User: The target is protein RnfH from Haemophilus influenzae: MNQINIEIAYAFPERYYLKSFQVDEGITVQTAITQSGILSQFPEIDLSTNKIGIFSRPIKLTDVLKEGDRIEIYRPLLADPKEIRRKRAAEQAAAKDKEKGA

The starting antibody Fv, numbered sequentially along each chain, is: VH: QVQLQQSGPRLVRPSQTLSLTCAISGDSLDSDYSWWSWIRQSPSRGLEWLGRTFPYGPGFDDYAVSVKSRITVNPDTSRNQFTLQLNSVTPEDTALYYCARWLFDDDDDGSGFAYWGQGTLVTVSS VL: QSALTQPASVSGSPGQSITISCTGTSSETRRNYGVSWYQQHPDKAPKVLLYEDSKRASGVSSRFSGSKSGNTASLTISGLQAEDQADYHCSSAPSRGKLVFGGGTKLTVL

Backbone model:
């Protein structure tokens, strides 16, 4: 059974966690995270809500890892970015109307 | 609407550090999962991705192998900007430098580099 | 030399279709992951056309389409117009942390 080298990273606001290990070729993202023990160490991680990426790409828990991959578990956003952009566009339009009216 | 505004010197002497700034307006550097990158362009090498930062964690920066020993990309959320530092420049670093944003989509699709700065032509010579 | 190979130039007449290829030719780039395509007019920043091989970016004409077979991605421009004259770049992240661009293709419309 061939083994591959991977990393798992989890970032805090002021520090980060990074762990390297060898796993069997063909392992999925979810299995690698589970085997690492990171979920016990950081109970706030919820795989249904935390965004996960590899090399700046979003990934699925069922994706198969390859040699040298780094699983990156991101901290949650404060609010939905699409809703924030929608609200900002409406507020900017309203502010423009006020400035012209003044 | 989101704009990326670049600033920095246009002439840098060999062996010095090239520093460029990309200021963001219309959105926040950290309002979503975005990769903030520096990309340069020259006639001999075409477009060349240099590196990126992700303000949601200091361990997630990534750099092109060709410049990895000399480059840093730093976010500054308080000023809503990010910077490029490229150390020990040579005339081969002469290029048109762009900052760019790659937005994570919640649908796991990505967006490519949908946002670009205006470009800064940097010449490295004595 | 680029890890993603594009033809240096292509040309076509108004109303015709043209295709630009982007091939990963190294051991690292043969497994292209999510190819994106950019149009660049002179003195302008690149503009994203396609991402994830075939998805059109917002506001991009349906005349631009993309496909991928094996390690070769293709950009097709149908109904060629004069304003399509530009440079075209592909990009991919074929391996760990190594985002790359193709060498670029100059499209001439005659």
């Amino acid at each position: 059974m061939n083994q591959i080298n991977i990393e798992i990273a989890y970032a805090f606001p002021e520090r980060y966690y990074l762990k390297s290990f060898q796993v069997d070729e063909g392992i999925t993202v979810q299995t690698a995270i589970t085997q690492s023990g990171i979920l016990s160490q950081f109970p706030e991680i919820d795989l249904s809500t935390n965004k996960i990426g590899i090399f700046s790409r979003p990934i699925k828990l069922t994706d198969v890892l390859k040699e040298g991959d780094r699983i990156e578990i991101y901290r949650p956003l404060l609010a939905d970015p699409k809703e924030i952009r929608r609200k900002r566009a409406a507020e900017q339009a309203a502010a423009k109307d006020k400035e012209k009216g003044a | 609407q989101v704009q990326l505004q670049q600033s920095g010197p246009r002439l840098v002497r060999p062996s010095q550090t090239l520093s460029l700034t990309c200021a963001i307006s219309g959105d926040s550097l950290d309002s979503d999962y975005s990769w903030w990158s520096w990309i340069r362009q020259s006639p001999s090498r075409g477009l060349e991705w240099l590196g990126r930062t992700f303000p949601y964690g200091p361990g997630f920066d990534d750099y092109a192998v060709s410049v990895k020993s000399r480059i840093t990309v730093n976010p500054d959320t308080s000023r809503n900007q990010f910077t490029l530092q490229l150390n020990s420049v040579t005339p081969e670093d002469t290029a048109l430098y762009y900052c760019a944003r790659w937005l994570f989509d919640d649908d796991d699709d990505g967006s490519g580099f949908a946002y670009w700065g205006q470009g800064t032509l940097v010449t490295v010579s004595s | 030399q680029s890890a993603l190979t594009q033809p240096a130039s292509v040309s076509g007449s108004p109303g015709q279709s043209i295709t630009i290829s982007c091939t990963g030719t190294s051991s690292e780039t043969r497994r292209n992951y999510g190819v994106s395509w950019y149009q660049q007019h002179p003195d302008k920043a690149p503009k994203v056309l396609l991402y994830e091989d075939s998805k059109r970016a917002s506001g991009v004409s349906s005349r631009f389409s993309g496909s991928k077979s094996g390690n070769t991605a293709s950009l097709t421009i149908s109904g060629l117009q004069a304003e399509d004259q530009a440079d075209y770049h592909c990009s991919s992240a074929p391996s760990r942390g190594k985002l790359v661009f193709g060498g670029g293709t100059k499209l001439t419309v005659l």

Reply: Every structure and binding outcome here is a computed prediction, not a measurement.

User: What's the binding verdict on heavy-chain F60->M?

Reply: Favorable: slightly stronger predicted binding. In CDR-H2, methionine keeps the ring's packing against target A9, A11 and E72, gives up target Y74, and adds a backbone hydrogen bond to target R70. A flexible side chain may suit this patch. This candidate becomes the running best.

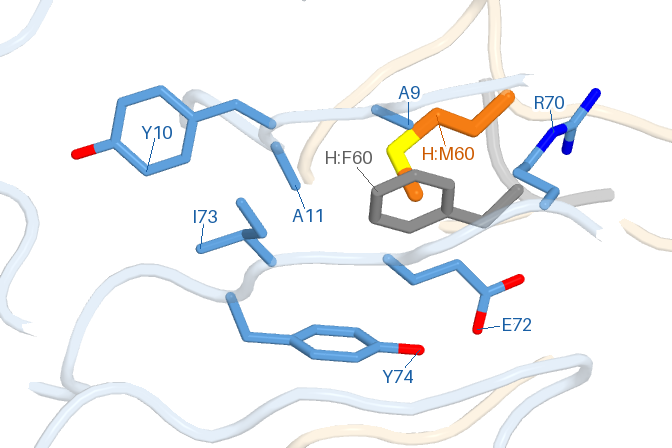
Heavy-chain F60->M near target A9, A11, R70 and E72, with the old side chain gray, the new one orange and target residues blue. The close-ups each come from a single predicted structure, whose polar contacts are dashed; a bond that most other predictions lack is treated as absent in the text.

User: Weaker or stronger: the binder with heavy-chain D105->E plus light-chain N32->I and E52->Q?

Reply: Weaker, by prediction. Heavy-chain E105 preserves the salt bridge to target K51, but both light-chain positions let go of target R57, losing a backbone hydrogen bond and packing. Those losses may be the cost.

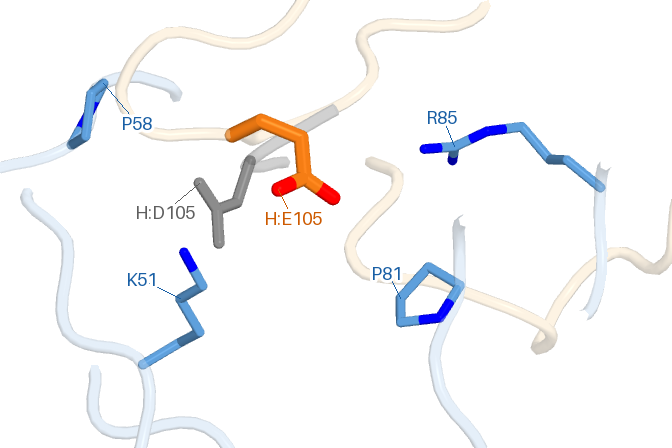
Heavy-chain D105->E near target K51 and P58.

User: With heavy-chain D32->E and F104->W plus light-chain L99->K, would binding get stronger?

Reply: No, it is predicted to weaken. Heavy-chain E32 still pairs with target R85, and light-chain K99 reaches target F55. However, the pose moves, and the CDR-H3 tryptophan loses phenylalanine's packing against target G53, S56 and R57, perhaps because it is too bulky.

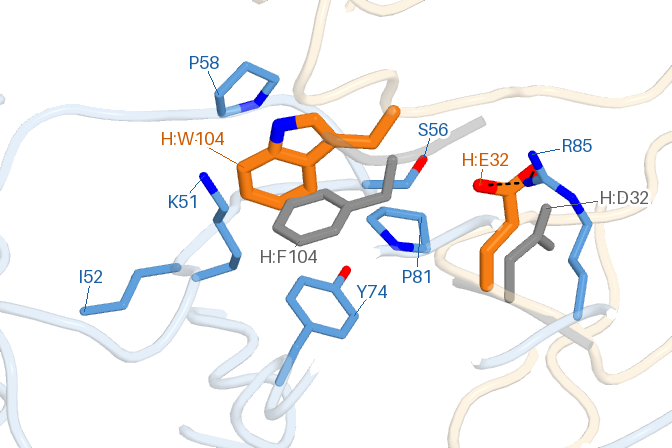
Heavy-chain F104->W and D32->E near target K51, Y74 and R85, with the old binder overlaid on the new pose.

User: Do heavy-chain S31->K and D105->G with light-chain N32->R bring stronger binding than the running best?

Reply: Yes, stronger binding is predicted. In CDR-L1, arginine trades a backbone hydrogen bond to target R57 for a salt bridge with target D69 and a hydrogen bond to the backbone of target V64. Heavy-chain K31 only grazes the target, and heavy-chain G105 gives up the salt bridge to target K51. Arginine's reach and charge plausibly help, though the pose changes and no substitution is isolated. All three carry forward.

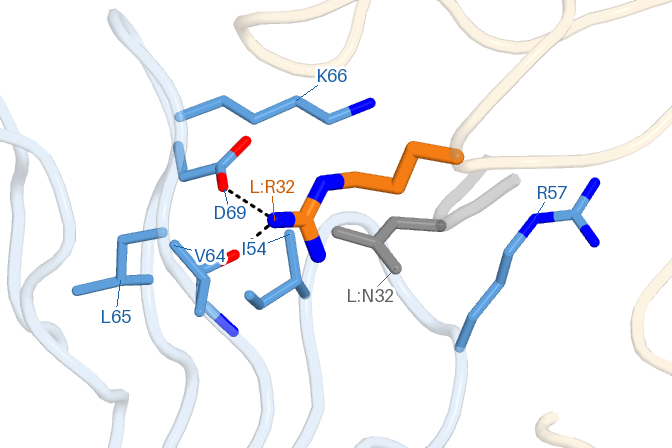
Light-chain N32->R near target R57, V64 and D69.

User: Predict the consequence of heavy-chain W102->A and F104->R with light-chain R96->F for target engagement.

Reply: Probably weaker engagement. Heavy-chain A102 touches target F55 but loses tryptophan's hold on target S56 and R57, while heavy-chain R104 brings positive charge to an already basic patch. Light-chain F96 gains packing around target E7 in the altered pose, apparently too little to compensate.

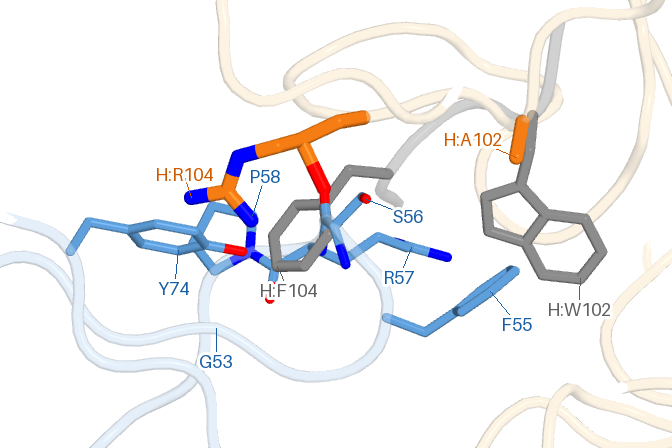
Heavy-chain F104->R and W102->A near target F55, S56 and R57, with the old binder overlaid on the new pose.

User: What's the verdict on heavy-chain W35->L with light-chain R32->I?

Reply: Unfavorable: much weaker predicted binding. In CDR-H1, leucine still meets target S56 but cannot supply tryptophan's hydrogen bond to target Y74. Isoleucine loses the links to target V64 and D69, and the binder shifts. Removing polar anchors from both chains probably explains the drop.

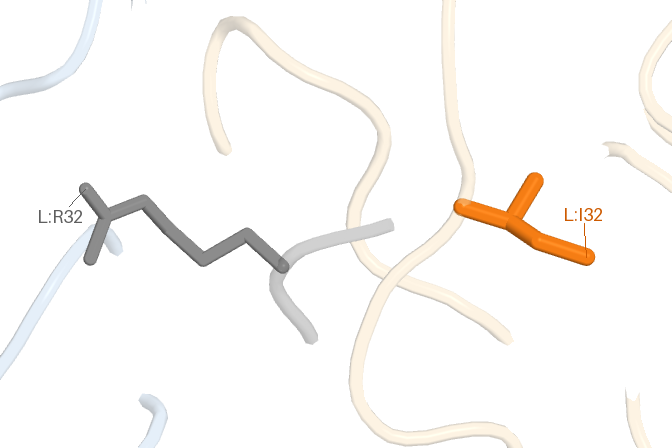
Light-chain R32->I, with the old binder overlaid on the new pose and no target residue close enough to draw.

User: Weaker or stronger: heavy-chain R52->Q, Y56->V and G105->L?

Reply: Weaker in the model. Glutamine keeps the hydrogen bond to target S56 and removes a positive charge near target R70, while leucine merely brushes target P58. Valine exchanges tyrosine's packing against target P13 and R75 for target L77. That exchange may hurt, as may the lost salt bridge between heavy-chain D62 and target R70.

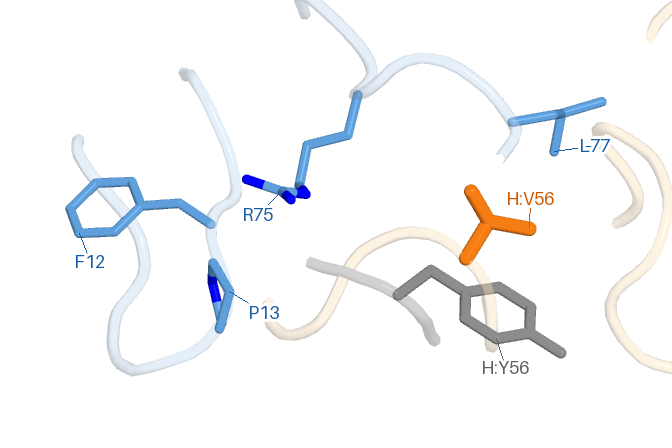
Heavy-chain Y56->V near target P13, R75 and L77.

User: If the binder carried heavy-chain W35->N and S111->E, would binding strengthen?

Reply: No, it is expected to weaken. Glutamate gains a salt bridge to target R57, but asparagine bonds to target S56 instead of Y74, and the pose moves. The large indole ring may help seat the binder.

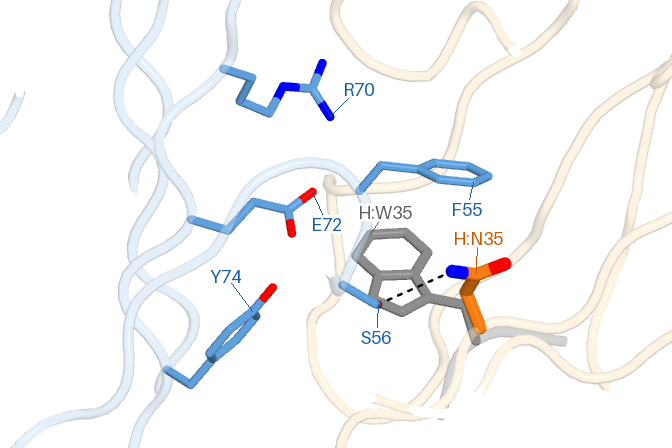
Heavy-chain W35->N near target F55, S56 and Y74.

User: Do heavy-chain Y56->V and F104->V improve on the running best?

Reply: No, predicted binding weakens sharply. Heavy-chain V56 makes a backbone hydrogen bond to target R75 but loses the ring's packing, and heavy-chain V104 no longer covers target G53 and R57 in the shifted pose. Valine seems too small to replace these aromatics together.

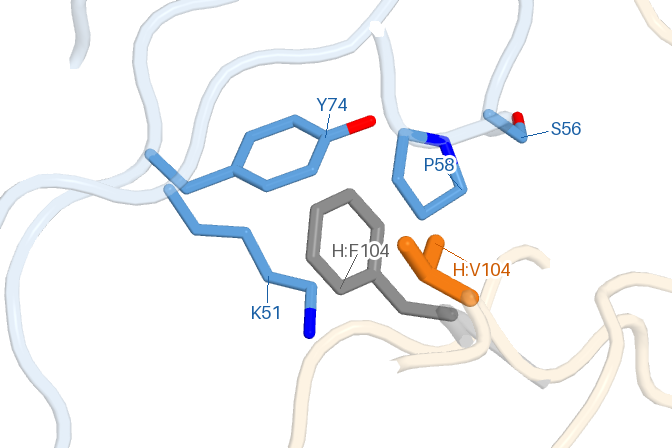
Heavy-chain F104->V near target K51, S56, P58 and Y74, with the old binder overlaid on the new pose.

User: Predict the consequence of heavy-chain W102->G and S111->G with light-chain R96->F.

Reply: Probably weaker engagement. Heavy-chain S111 has little contact to lose, whereas removing heavy-chain W102 costs a hydrogen bond and packing at target S56 and R57. The binder moves, and phenylalanine's added contacts with target E7, G68 and R70 apparently fall short. Two glycines may also loosen CDR-H3.

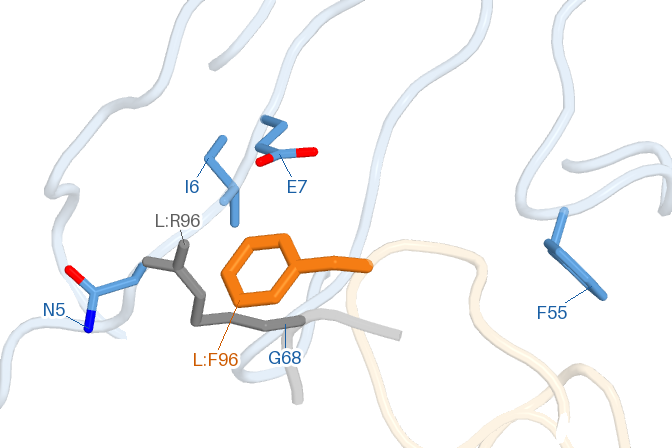
Light-chain R96->F near target E7, F55 and G68.

User: What's the verdict on heavy-chain Y33->F and G59->L with light-chain R32->Q?

Reply: Unfavorable: weaker predicted binding. Leucine gains packing against target Y16 and L18, but phenylalanine lacks the hydroxyl that bonds to the backbone of target R75. Glutamine leaves target V64 and D69, although light-chain R30 takes over those contacts in the new pose, so the cause is unclear.

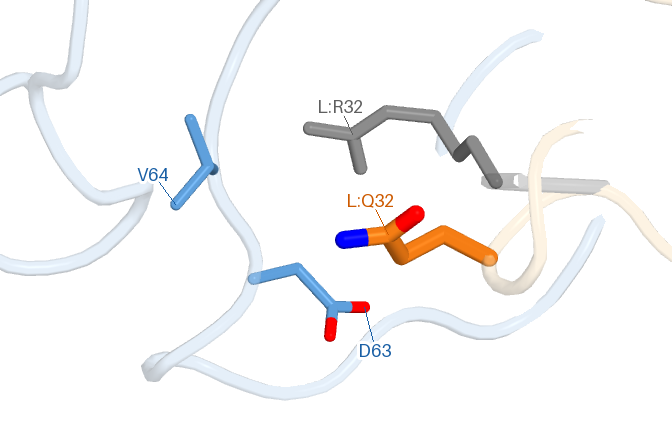
Light-chain R32->Q near target D63 and V64, with the old binder overlaid on the new pose.

User: Weaker or stronger: light-chain L99->H alone?

Reply: Much weaker, by prediction. This CDR-L3 leucine has no stable target contact, and the histidine candidate cannot be placed reliably on the target, so contacts do not explain the result.

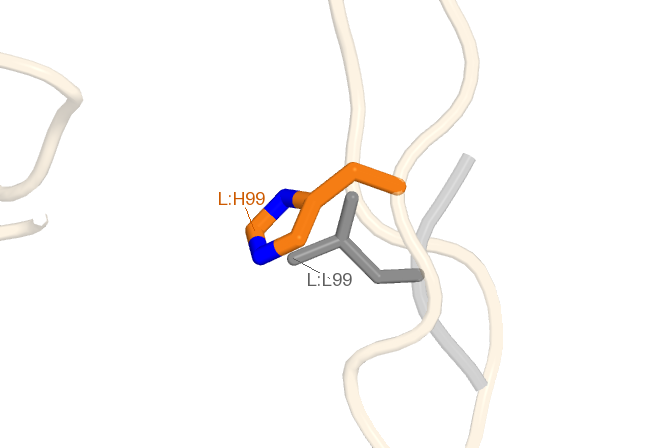
Light-chain L99->H, with no target residue close enough to draw.

User: With heavy-chain Y33->F plus light-chain R32->N and Y33->W, would binding get stronger?

Reply: No, predicted binding stays about the same. Heavy-chain F33 keeps its packing but loses its hydrogen bond, and light-chain W33 only skims target R57. Light-chain N32 leaves target V64 and D69 for hydrogen bonds and packing along target R57 to I59, which may compensate in the shifted pose. The running best stays.

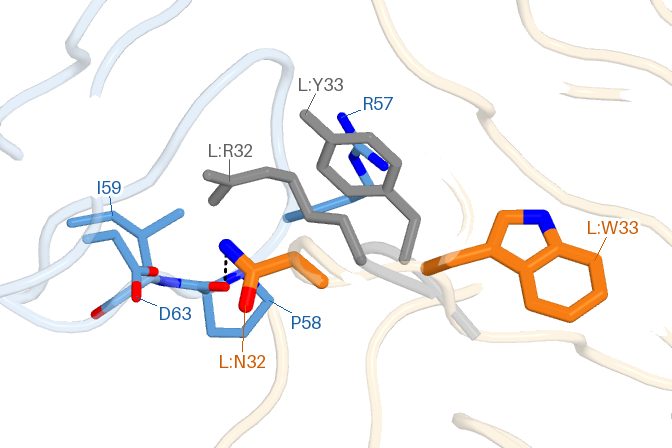
Light-chain R32->N and Y33->W near target R57, P58 and I59, with the old binder overlaid on the new pose.

User: Do light-chain P94->G and L99->H bring stronger binding than the running best?

Reply: Yes, much stronger binding is predicted. Neither original residue holds the target; glycine stays clear too, and histidine only brushes target S56. Nearby, light-chain R96 gains a hydrogen bond to the backbone of target G68. Since histidine alone fares badly, glycine makes the difference in this pair, perhaps by letting CDR-L3 relax around it. Both carry forward.

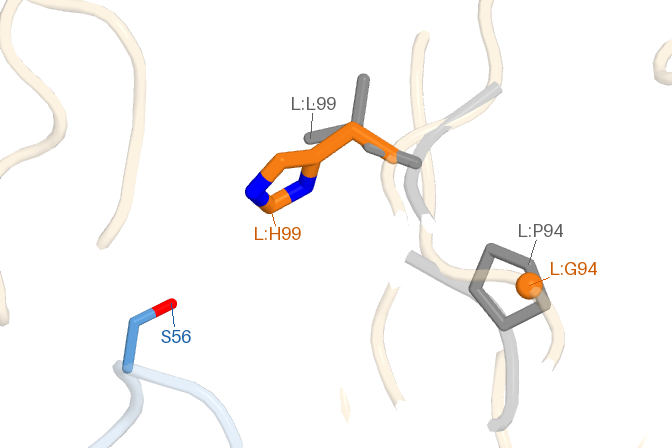
Light-chain L99->H and P94->G with target S56, and the old binder overlaid on the new pose.

User: Predict the consequence of heavy-chain K31->E with light-chain Y33->N.

Reply: Probably weaker engagement. Heavy-chain position 31 stays peripheral, while asparagine loses tyrosine's packing against target R57. That may contribute, although the earlier candidate with tryptophan there tolerates a similar loss alongside new neighboring contacts.

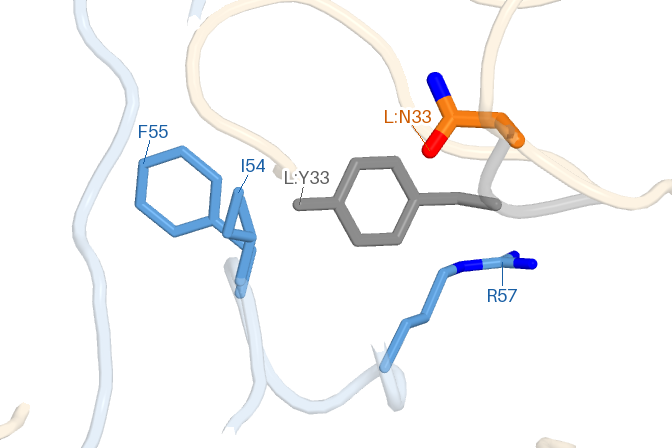
Light-chain Y33->N near target I54, F55 and R57.

User: What's the verdict on heavy-chain W35->A with light-chain E28->M and R96->F?

Reply: Unfavorable: far weaker predicted binding. Alanine gives up packing against target S56 and E72 and the hydrogen bond to target Y74. Phenylalanine lies against target N5, I6 and E7 in a changed pose but cannot keep arginine's salt bridge to target E7. Both losses plausibly matter; light-chain position 28 stays off the interface.

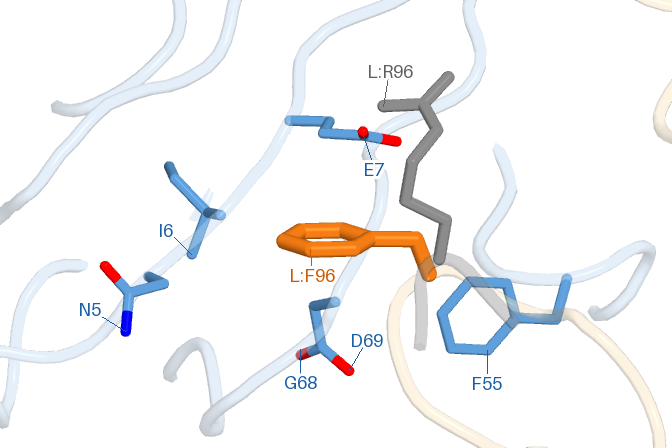
Light-chain R96->F near target N5, E7 and G68, with the old binder overlaid on the new pose.

User: Weaker or stronger: heavy-chain Y33->E and M60->Y with light-chain E28->Q?

Reply: Far weaker in the model. No reliable pose emerges, so the new contacts are unknown. Glutamate removes a ring that rests against target K51, Y74 and L77, and tyrosine might crowd methionine's place at target A9. Light-chain E28 has no steady contact to lose.

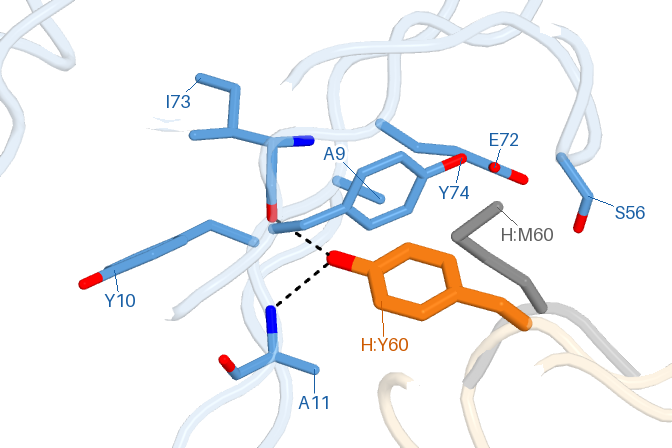
Heavy-chain M60->Y near target A9, A11 and E72, with the old binder overlaid on the new pose.

User: With heavy-chain D30->Y and light-chain R32->Y, would binding strengthen?

Reply: No, it is predicted to weaken. Heavy-chain position 30 only grazes target R75 either way. Light-chain Y32 settles against target R57, abandoning arginine's contacts with target V64, K66 and D69, which is the likelier cost.

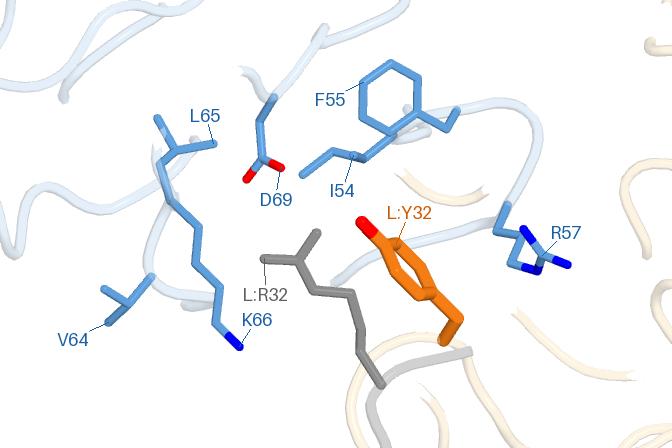
Light-chain R32->Y near target R57, V64, K66 and D69.

User: Which candidate is best overall?

Reply: The one carrying heavy-chain S31->K, F60->M and D105->G with light-chain N32->R, P94->G and L99->H. Its interface is confidently modeled, and its predicted binding is far stronger than the start's.

Its sequence is: VH: QVQLQQSGPRLVRPSQTLSLTCAISGDSLDKDYSWWSWIRQSPSRGLEWLGRTFPYGPGMDDYAVSVKSRITVNPDTSRNQFTLQLNSVTPEDTALYYCARWLFGDDDDGSGFAYWGQGTLVTVSS VL: QSALTQPASVSGSPGQSITISCTGTSSETRRRYGVSWYQQHPDKAPKVLLYEDSKRASGVSSRFSGSKSGNTASLTISGLQAEDQADYHCSSAGSRGKHVFGGGTKLTVL

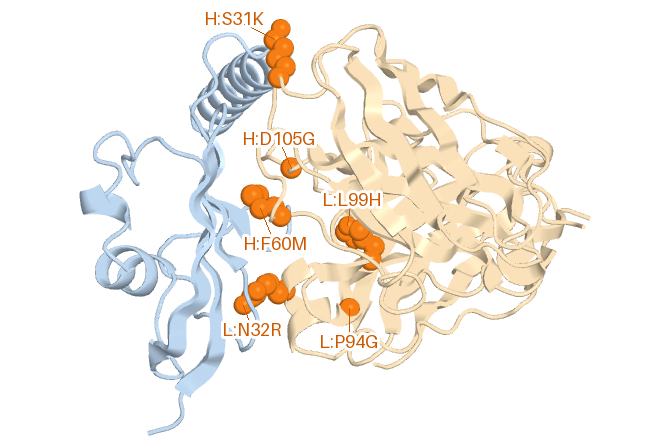
The whole complex, with the target pale blue, the binder pale orange and side chains that differ from the start as orange spheres.

User: What does this target want from a binder?

Reply: The predictions favor an aromatic core of heavy-chain Y33, W35, F54, W102 and F104 over target S56 to P58 and Y74, with hydrogen bonds from the tyrosine and tryptophans. Beside it, they favor a ring at heavy-chain 56 against target P13 and R75, and slightly prefer methionine to phenylalanine at heavy-chain 60.

Around that core, they favor complementary charges: light-chain R32 with target D69, light-chain R96 with target E7, and heavy-chain D62 with target R70. Light-chain Y33 covers target R57, and light-chain H99 is favored only alongside light-chain G94.

They generally disfavor shrinking or charging the core aromatics, or replacing those light-chain arginines without compensating contacts. Most substitutions come in groups, so these single-position preferences remain inferences.